# Side-chain changes in a minibinder against a Spirochaetota phosphoribosyltransferase

A tryptophan in a loop near the end of the target chain marked one edge of the site studied here, on a phosphoribosyltransferase from Spirochaetota. The rest of the site combined helices, loops and β-strands, with charged residues bordering a largely nonpolar surface. All structures were modeled, and all binding outcomes were predictions drawn from them, not measurements.

Target sequence: MKMLEDIKARIREIAFPEIDLIVGIARGGIIPAAMLAGFLKKDLDFIWFQYRNDLHQVVFDSPLCVKLPEKPLSGKKILLVEDRVKTGSTLLKAKEELEKKGGKIISLAVNGKADISLFDENCFPFPWIMNERI

Starting binder, a 94-residue minibinder: MKEKLKKALIEFAKKAEDDEPSEATLSIIEKVLENGSEEALEQALSILNKLVNKFGGEISPSEILDAAFVLLMFGGKEDEDEDDIYKEFKKELN

Here is the predicted structure of the unmutated complex.
Amino acid sequence: MKMLEDIKARIREIAFPEIDLIVGIARGGIIPAAMLAGFLKKDLDFIWFQYRNDLHQVVFDSPLCVKLPEKPLSGKKILLVEDRVKTGSTLLKAKEELEKKGGKIISLAVNGKADISLFDENCFPFPWIMNERI
Amino acid sequence: MKEKLKKALIEFAKKAEDDEPSEATLSIIEKVLENGSEEALEQALSILNKLVNKFGGEISPSEILDAAFVLLMFGGKEDEDEDDIYKEFKKELN
Repeated sequence: MKMLEDIKARIREIAFPEIDLIVGIARGGIIPAAMLAGFLKKDLDFIWFQYRNDLHQVVFDSPLCVKLPEKPLSGKKILLVEDRVKTGSTLLKAKEELEKKGGKIISLAVNGKADISLFDENCFPFPWIMNERI
Repeated sequence: MKEKLKKALIEFAKKAEDDEPSEATLSIIEKVLENGSEEALEQALSILNKLVNKFGGEISPSEILDAAFVLLMFGGKEDEDEDDIYKEFKKELN
């Protein structure tokens, strides 16, 4: 189990590139993106995907992007934050959507493979999600 | 600005607990606001507004509080009590 202190310590070890905007992949990315916004003192926005259609069916291989940052992103260096990267499909889709709007994407995973990985380990509960199971 | 943020945090605590916030919860809110820098307080208010205005029906009051708290704790003064404050906050909400 990682404590909030462990995650903060890992963030402090990273030599972050220049970042203009932090975008969290909701919902899991909301808390870590807020944490990074506080650390880097940068603006924060979110991208939303839905894995269910209006008939409450799960669509595993085609996540639907339902909300995006509204501001122009052309030339912006974006830290794209996801809590867990398993297959990388959500991260890839989020990157593609933000690149369509002109963003230059640097990905961050709290746990899993990304451009910046705070951890890349077996599943562990996050301190902001008390009831999460492996 | 601090008073405005305090009112907002109390309202989300009420919603998360479905009752008036406990004295412990109010004490935690005061500690988190005291630890926040002016910059962090402004960021937290901005983020609260974004989360509520754009996503209010889809994000729980507990998630909104959590985001504000971690931003304030990370964006504010370095304090050795931060993990203890956060643990107590999570106990009050869970």

The binder met the target mainly through its third, fourth and fifth helices. A script chose changes to the binder, and each candidate was compared with the reference, the best design up to that point. The starting binder was the first reference.

## K to E at position 50, D to N at position 83

Predicted binding, given these changes, dropped. Binder K50, in helix 3, had hydrogen-bonded to the backbone of target L44, and D83, in helix 5, had rested against the like-charged target E5. Glutamate cannot replace lysine as a hydrogen-bond donor, which may have outweighed any relief of repulsion at position 83. The candidate could not be placed reliably and was set aside.

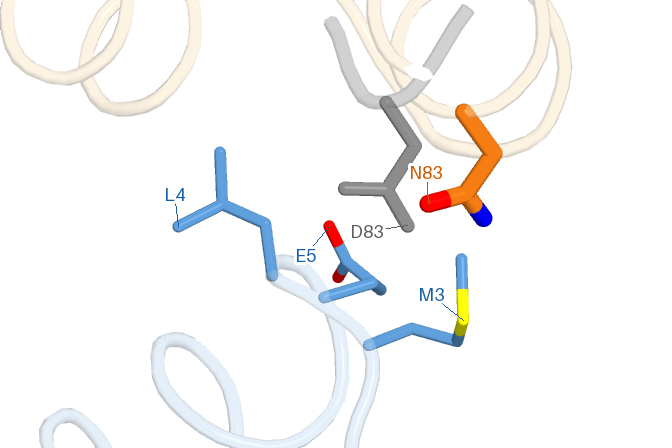
D to N at binder position 83 near target M3, L4 and E5, with the old side chain gray, the new one orange and the target blue. The close-ups each come from a single predicted structure, whose polar contacts are dashed; only those that persist from model to model count as bonds in the text.

## L to N at position 51, Y to D at position 86

Once these changes were introduced, the design became a much weaker binder in the model. Binder L51 had lain against target F46, and Y86 against target L4, P127 and W128. No dependable complex emerged, but small polar side chains would plausibly cover these nonpolar surfaces poorly. The reference was kept.

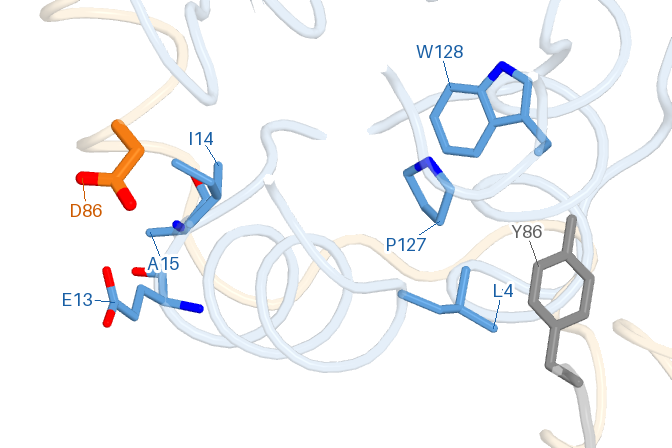
Y to D at binder position 86, overlaid on the reference pose, with target L4, P127 and W128.

## F to L at position 55, F to Y at position 74

Per the model, this pair probably lowered affinity. Binder F55 had contacted target F46, W48 and K67, while F74, in helix 4, had sat among target K8, I11, M35 and F39. Leucine offers less surface to aromatic neighbors, and tyrosine brings a hydroxyl into greasy surroundings. Either could have mattered; the pose was uncertain, and neither was retained.

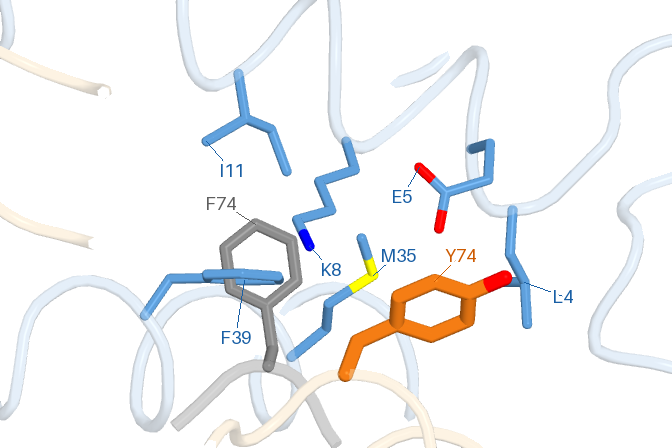
F to Y at binder position 74, with target K8, I11, M35 and F39.

## A to E at position 67, Y to H at position 86

Computed binding fell sharply with these changes. Binder A67 had just grazed target I30, I31 and A34, so glutamate may have forced a charge into a tight nonpolar space. Histidine also offered a smaller, more polar ring than Y86 to target L4 and W128. The candidate lacked a trustworthy pose and was discarded.

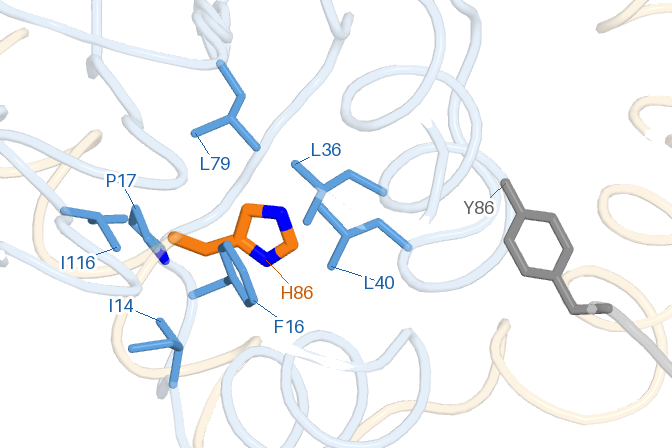
Y to H at binder position 86, overlaid on the reference pose, with target I14, F16, L36 and L40.

## K to E at position 54, E to K at position 63, L to F at position 71

With these changes in place, the design was predicted to bind far more weakly. Binder K54 had made a backbone hydrogen bond to target K67. Binder E63 had lain at the fringe of target R27, and L71 had brushed target A34, A37 and G38. The charge reversals may have set like charges near target D45 and R27, although no reliable pose confirmed this. The reference stood.

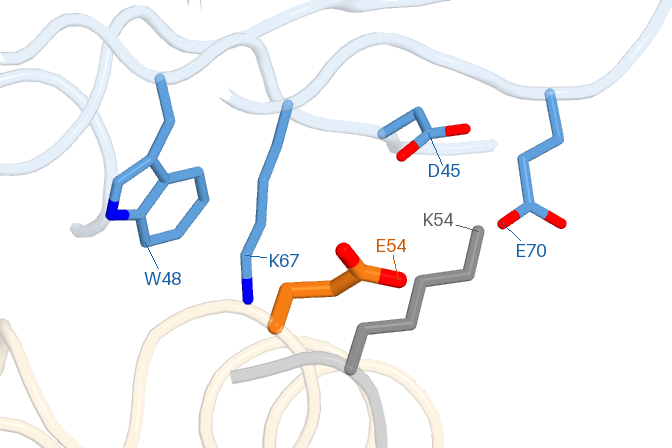
K to E at binder position 54, overlaid on the reference pose, with target D45, W48 and K67.

## L to G at position 51, F to Y at position 74

The model indicated that these changes probably lowered affinity substantially. Glycine removed the binder side chain that had met target F46, and it tends to destabilize helices. Tyrosine again added a hydroxyl near target I11 and M35. The placement was too uncertain to apportion the loss, and both changes were dropped.

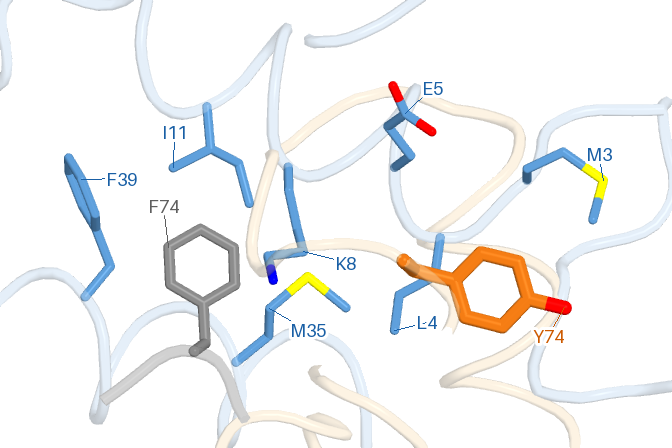
F to Y at binder position 74, overlaid on the reference pose, with target K8, I11, M35 and F39.

## L to R at position 71, F to D at position 74, K to L at position 87

Modeled binding, given these changes, dropped steeply. Binder L71 and F74 had faced the mostly nonpolar target helix bearing A34, M35 and F39, and K87 had touched target M3. Burying charges against that helix was a likely cost, though no credible complex was obtained. Nothing was carried forward.

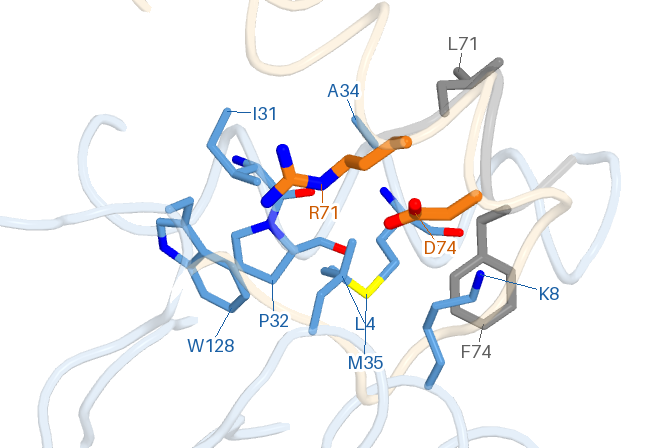
F to D at binder position 74 and L to R at position 71, overlaid on the reference pose, with target K8, I31, A34 and M35.

## M to L at position 73, E to T at position 82, D to E at position 83

Once these changes were introduced, the design became a much tighter binder in the model. Binder M73 had only skimmed target L4 and K8, whereas L73 formed a backbone hydrogen bond with K8. Binder T82 exchanged the salt bridge to target K8 for a hydrogen bond and added contact with L4. Binder E83 lay against target M3 and L4 and hydrogen-bonded to the backbone of L4 and E5.

Those target residues begin a helix, where free backbone NH groups suit a carboxylate, and glutamate's extra length may have brought them within reach. Elsewhere, binder L51 and F55 gained contact with target I30, while binder E58 lost its salt bridge to target K67. No single change could be credited, and the candidate became the reference.

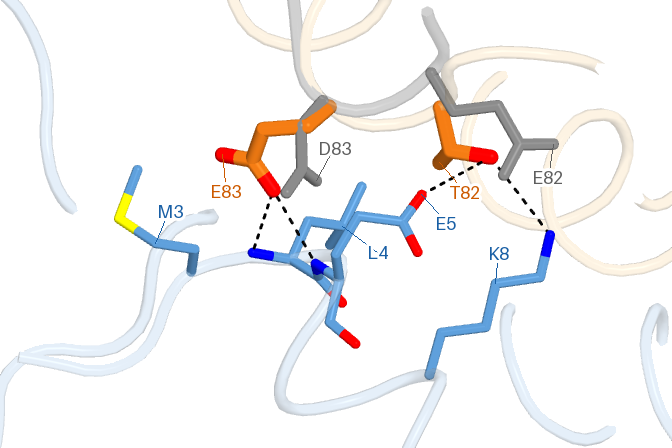
D to E at binder position 83 and E to T at position 82, with target M3, L4, E5 and K8.

## Q to I at position 43, D to W at position 66

Per the model, these changes probably reduced affinity. Binder Q43, in helix 3, had hydrogen-bonded to the backbone of target A37 and K42; isoleucine merely leaned on target K41 and K42. Binder W66 kept the contact with target I31 and reached W128 and M130, but binder K90 lost its hydrogen bond to the W128 backbone. The added nonpolar contact apparently did not repay the lost bonds, and the reference was kept.

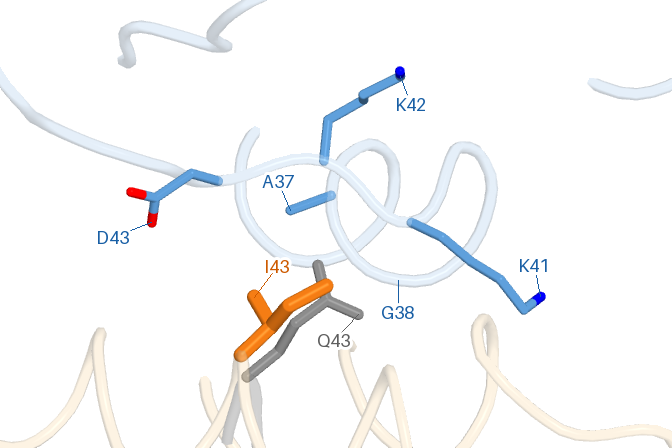
Q to I at binder position 43, with target A37, G38, K41 and K42.

## Q to E at position 43, K to D at position 54, F to Y at position 74

Predicted binding declined sharply with this set. Glutamate lacks the amide NH₂ with which binder Q43 could donate to the target backbone. Binder K54 had formed a salt bridge with target D45, which aspartate would repel, and tyrosine again faced target I11 and M35. With no settled pose, these remained inferences, and the candidate was rejected.

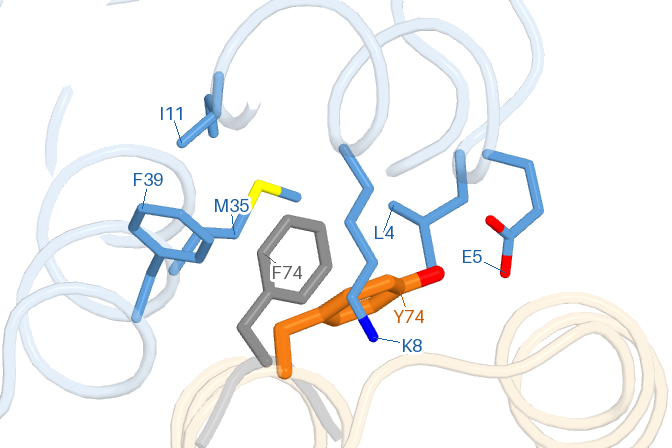
F to Y at binder position 74, overlaid on the reference pose, with target L4, K8, I11 and M35.

## E to W at position 63, G to Y at position 75, N to R at position 94

After these changes, the design was computed to bind more weakly. Binder W63 traded a salt bridge with target R27 for contact with I30, I31 and M130. Binder Y75 touched target G38 and hydrogen-bonded to the A34 backbone, where glycine had made little contact. Position 94 stayed disengaged. Binder Q43 and K50 lost their bonds to the target backbone, suggesting that the added bulk displaced helix 3. The reference stood.

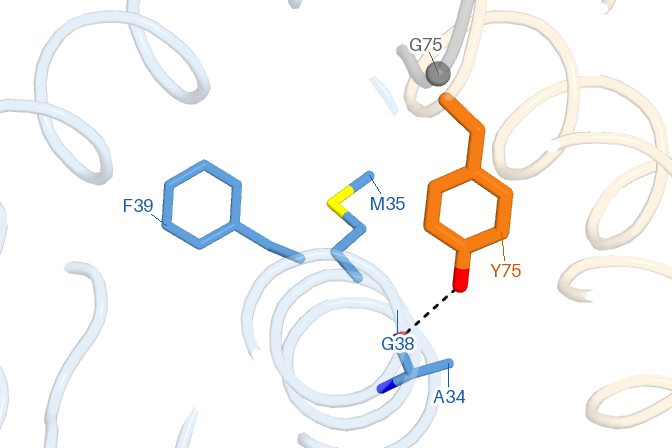
G to Y at binder position 75, with the old binder overlaid on the new pose, near target A34, M35, G38 and F39.

## E to R at position 39, L to K at position 71

According to the model, this pair probably lowered affinity greatly. Binder E39 had rested against target K41, which arginine could repel. Binder L71 had covered target A34 and G38, which offer lysine no countercharge. The complex was not modeled with confidence, and neither change was kept.

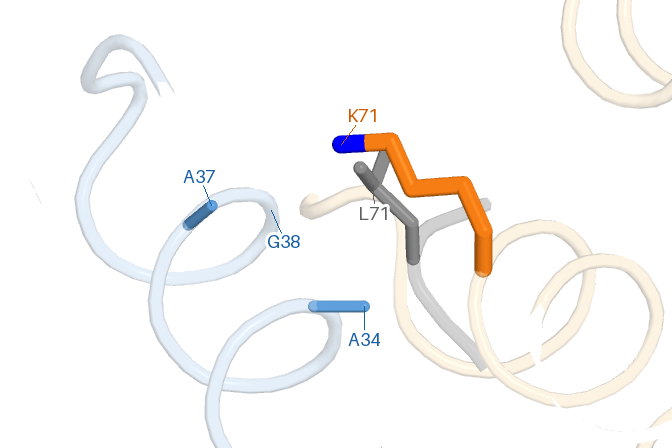
L to K at binder position 71, with target A34, A37 and G38.

## Q to K at position 43, N to S at position 94

Computed binding, given these changes, fell steeply. Binder N94, at the chain's end, had no persistent target contact, making position 43 the likelier cause. Lysine there would replace a neutral hydrogen-bonding amide with a positive charge beside target K41 and K42. No reliable pose was found, and the reference was kept.

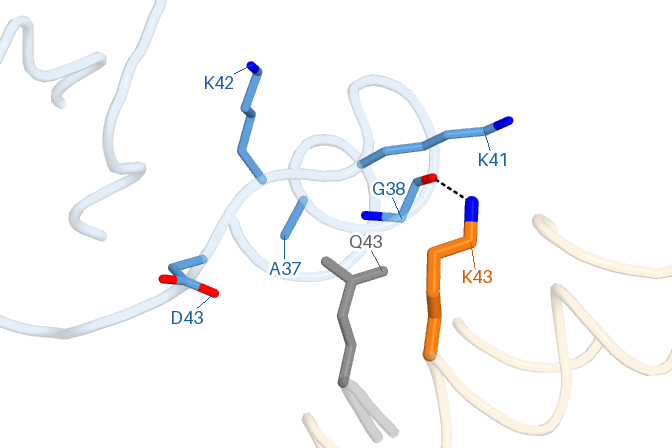
Q to K at binder position 43, with target A37, K41, K42 and D43.

## F to M at position 74, E to G at position 80

Once these changes were introduced, the design became a tighter binder in the model. Binder F74 had contacted target L4, K8, I11 and M35; methionine kept K8 and M35 and met G38 and F39 instead of the others. A flexible nonpolar chain may have fitted this groove better than a rigid ring. Binder position 80, in a loop, had no lasting contact before or after, though an indirect effect was not excluded.

Binder K50 shifted its salt bridge from target D43 to D45, and L73 lost its bond to target K8. The candidate became the reference.

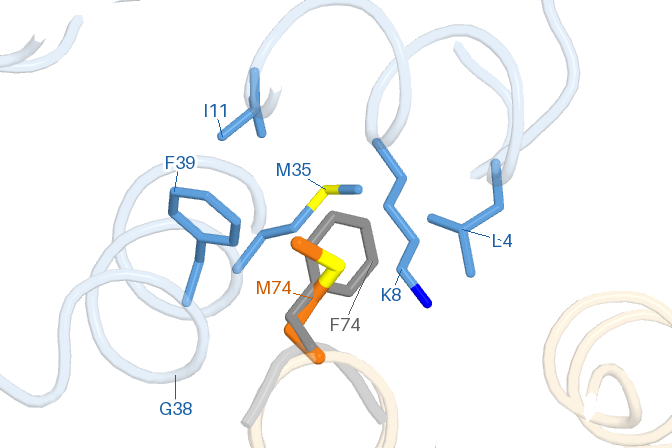
F to M at binder position 74, with target K8, M35, G38 and F39.

## D to L at position 66, L to Y at position 71

Per the model, these changes probably weakened affinity. Binder L66 added target W128 to the existing I31 contact, while Y71 moved from target A34 and G38 to A37 and G38. Binder Q43 lost its backbone bonds to target A37 and K42, possibly because the tyrosine crowded it. Binder Y86 gained hydrogen bonds to the target backbone, but these apparently did not compensate. Neither change was retained.

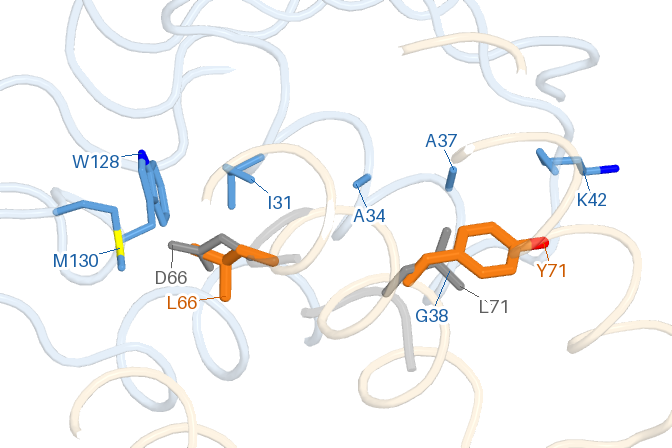
L to Y at binder position 71 and D to L at position 66, with target I31, A34, A37, G38 and W128.

## L to Y at position 71, Y to F at position 86, N to Q at position 94

Predicted binding dropped greatly with this combination. Binder Y71 again lay over target A37 and G38. Binder F86 kept target L4 and W128 but lost P127, and Q94 lost a faint contact with target M130. The pose shifted, and binder Q43's hydrogen bonds and the salt bridge from binder K50 to target D45 disappeared. The candidate was set aside.

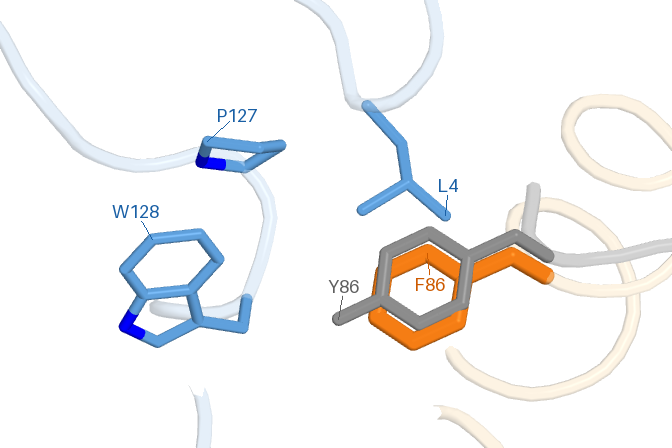
Y to F at binder position 86, with target L4, P127 and W128.

## I to T at position 47, L to Y at position 71, Y to F at position 86

With these changes, the design was expected to bind much more weakly. Binder I47 had spanned target A34, L44 and F46, whereas the smaller, polar threonine reached only L44. Binder Y71 and F86 behaved as before, and the same Q43 and K50 bonds were lost. Q43 lost its bonds in every candidate carrying Y71, which implicated the tyrosine without isolating it. The reference stood.

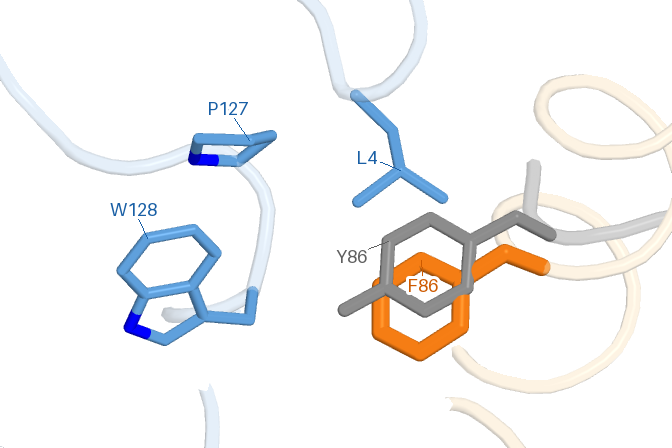
Y to F at binder position 86, shown with target L4, P127 and W128.

## Final design

The best design carried M to L at position 73, F to M at position 74, E to G at position 80, E to T at position 82 and D to E at position 83. Its interface was modeled confidently, and its predicted binding far exceeded that of the starting binder.

Final sequence: MKEKLKKALIEFAKKAEDDEPSEATLSIIEKVLENGSEEALEQALSILNKLVNKFGGEISPSEILDAAFVLLLMGGKEDGDTEDIYKEFKKELN

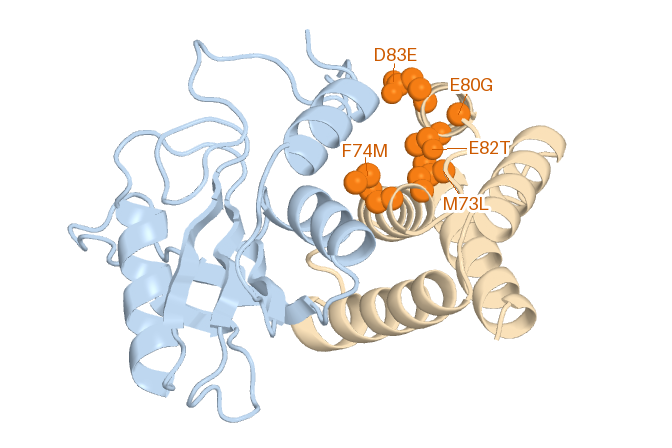
The final complex, with the target pale blue, the binder pale orange and side chains that differ from the start as orange spheres.

## What the predictions favored

The predictions favored a nonpolar center: binder I47, L51 and F55 around target F46, with V70, L71 and a flexible M74 along the target surface from I31 to F39. In helix 5, they favored glutamate at position 83 for the backbone of target L4 and E5, threonine at 82 beside target K8, and tyrosine at 86 against target P127 and W128.

Around that center, the preferred polar residues were binder Q43 for the backbone of target A37 and K42, K50 and K54 for target D45, E63 for target R27, and K90 for the target W128 backbone.

Because changes always came in groups, individual effects remained inferences. The predictions nonetheless argued against charged or polar groups in the nonpolar center, reversed charges at the rim, and replacement of binder Q43 or Y86. They also disfavored extra bulk at binder positions 63, 66, 71 and 75, where new contacts came with the loss of established hydrogen bonds.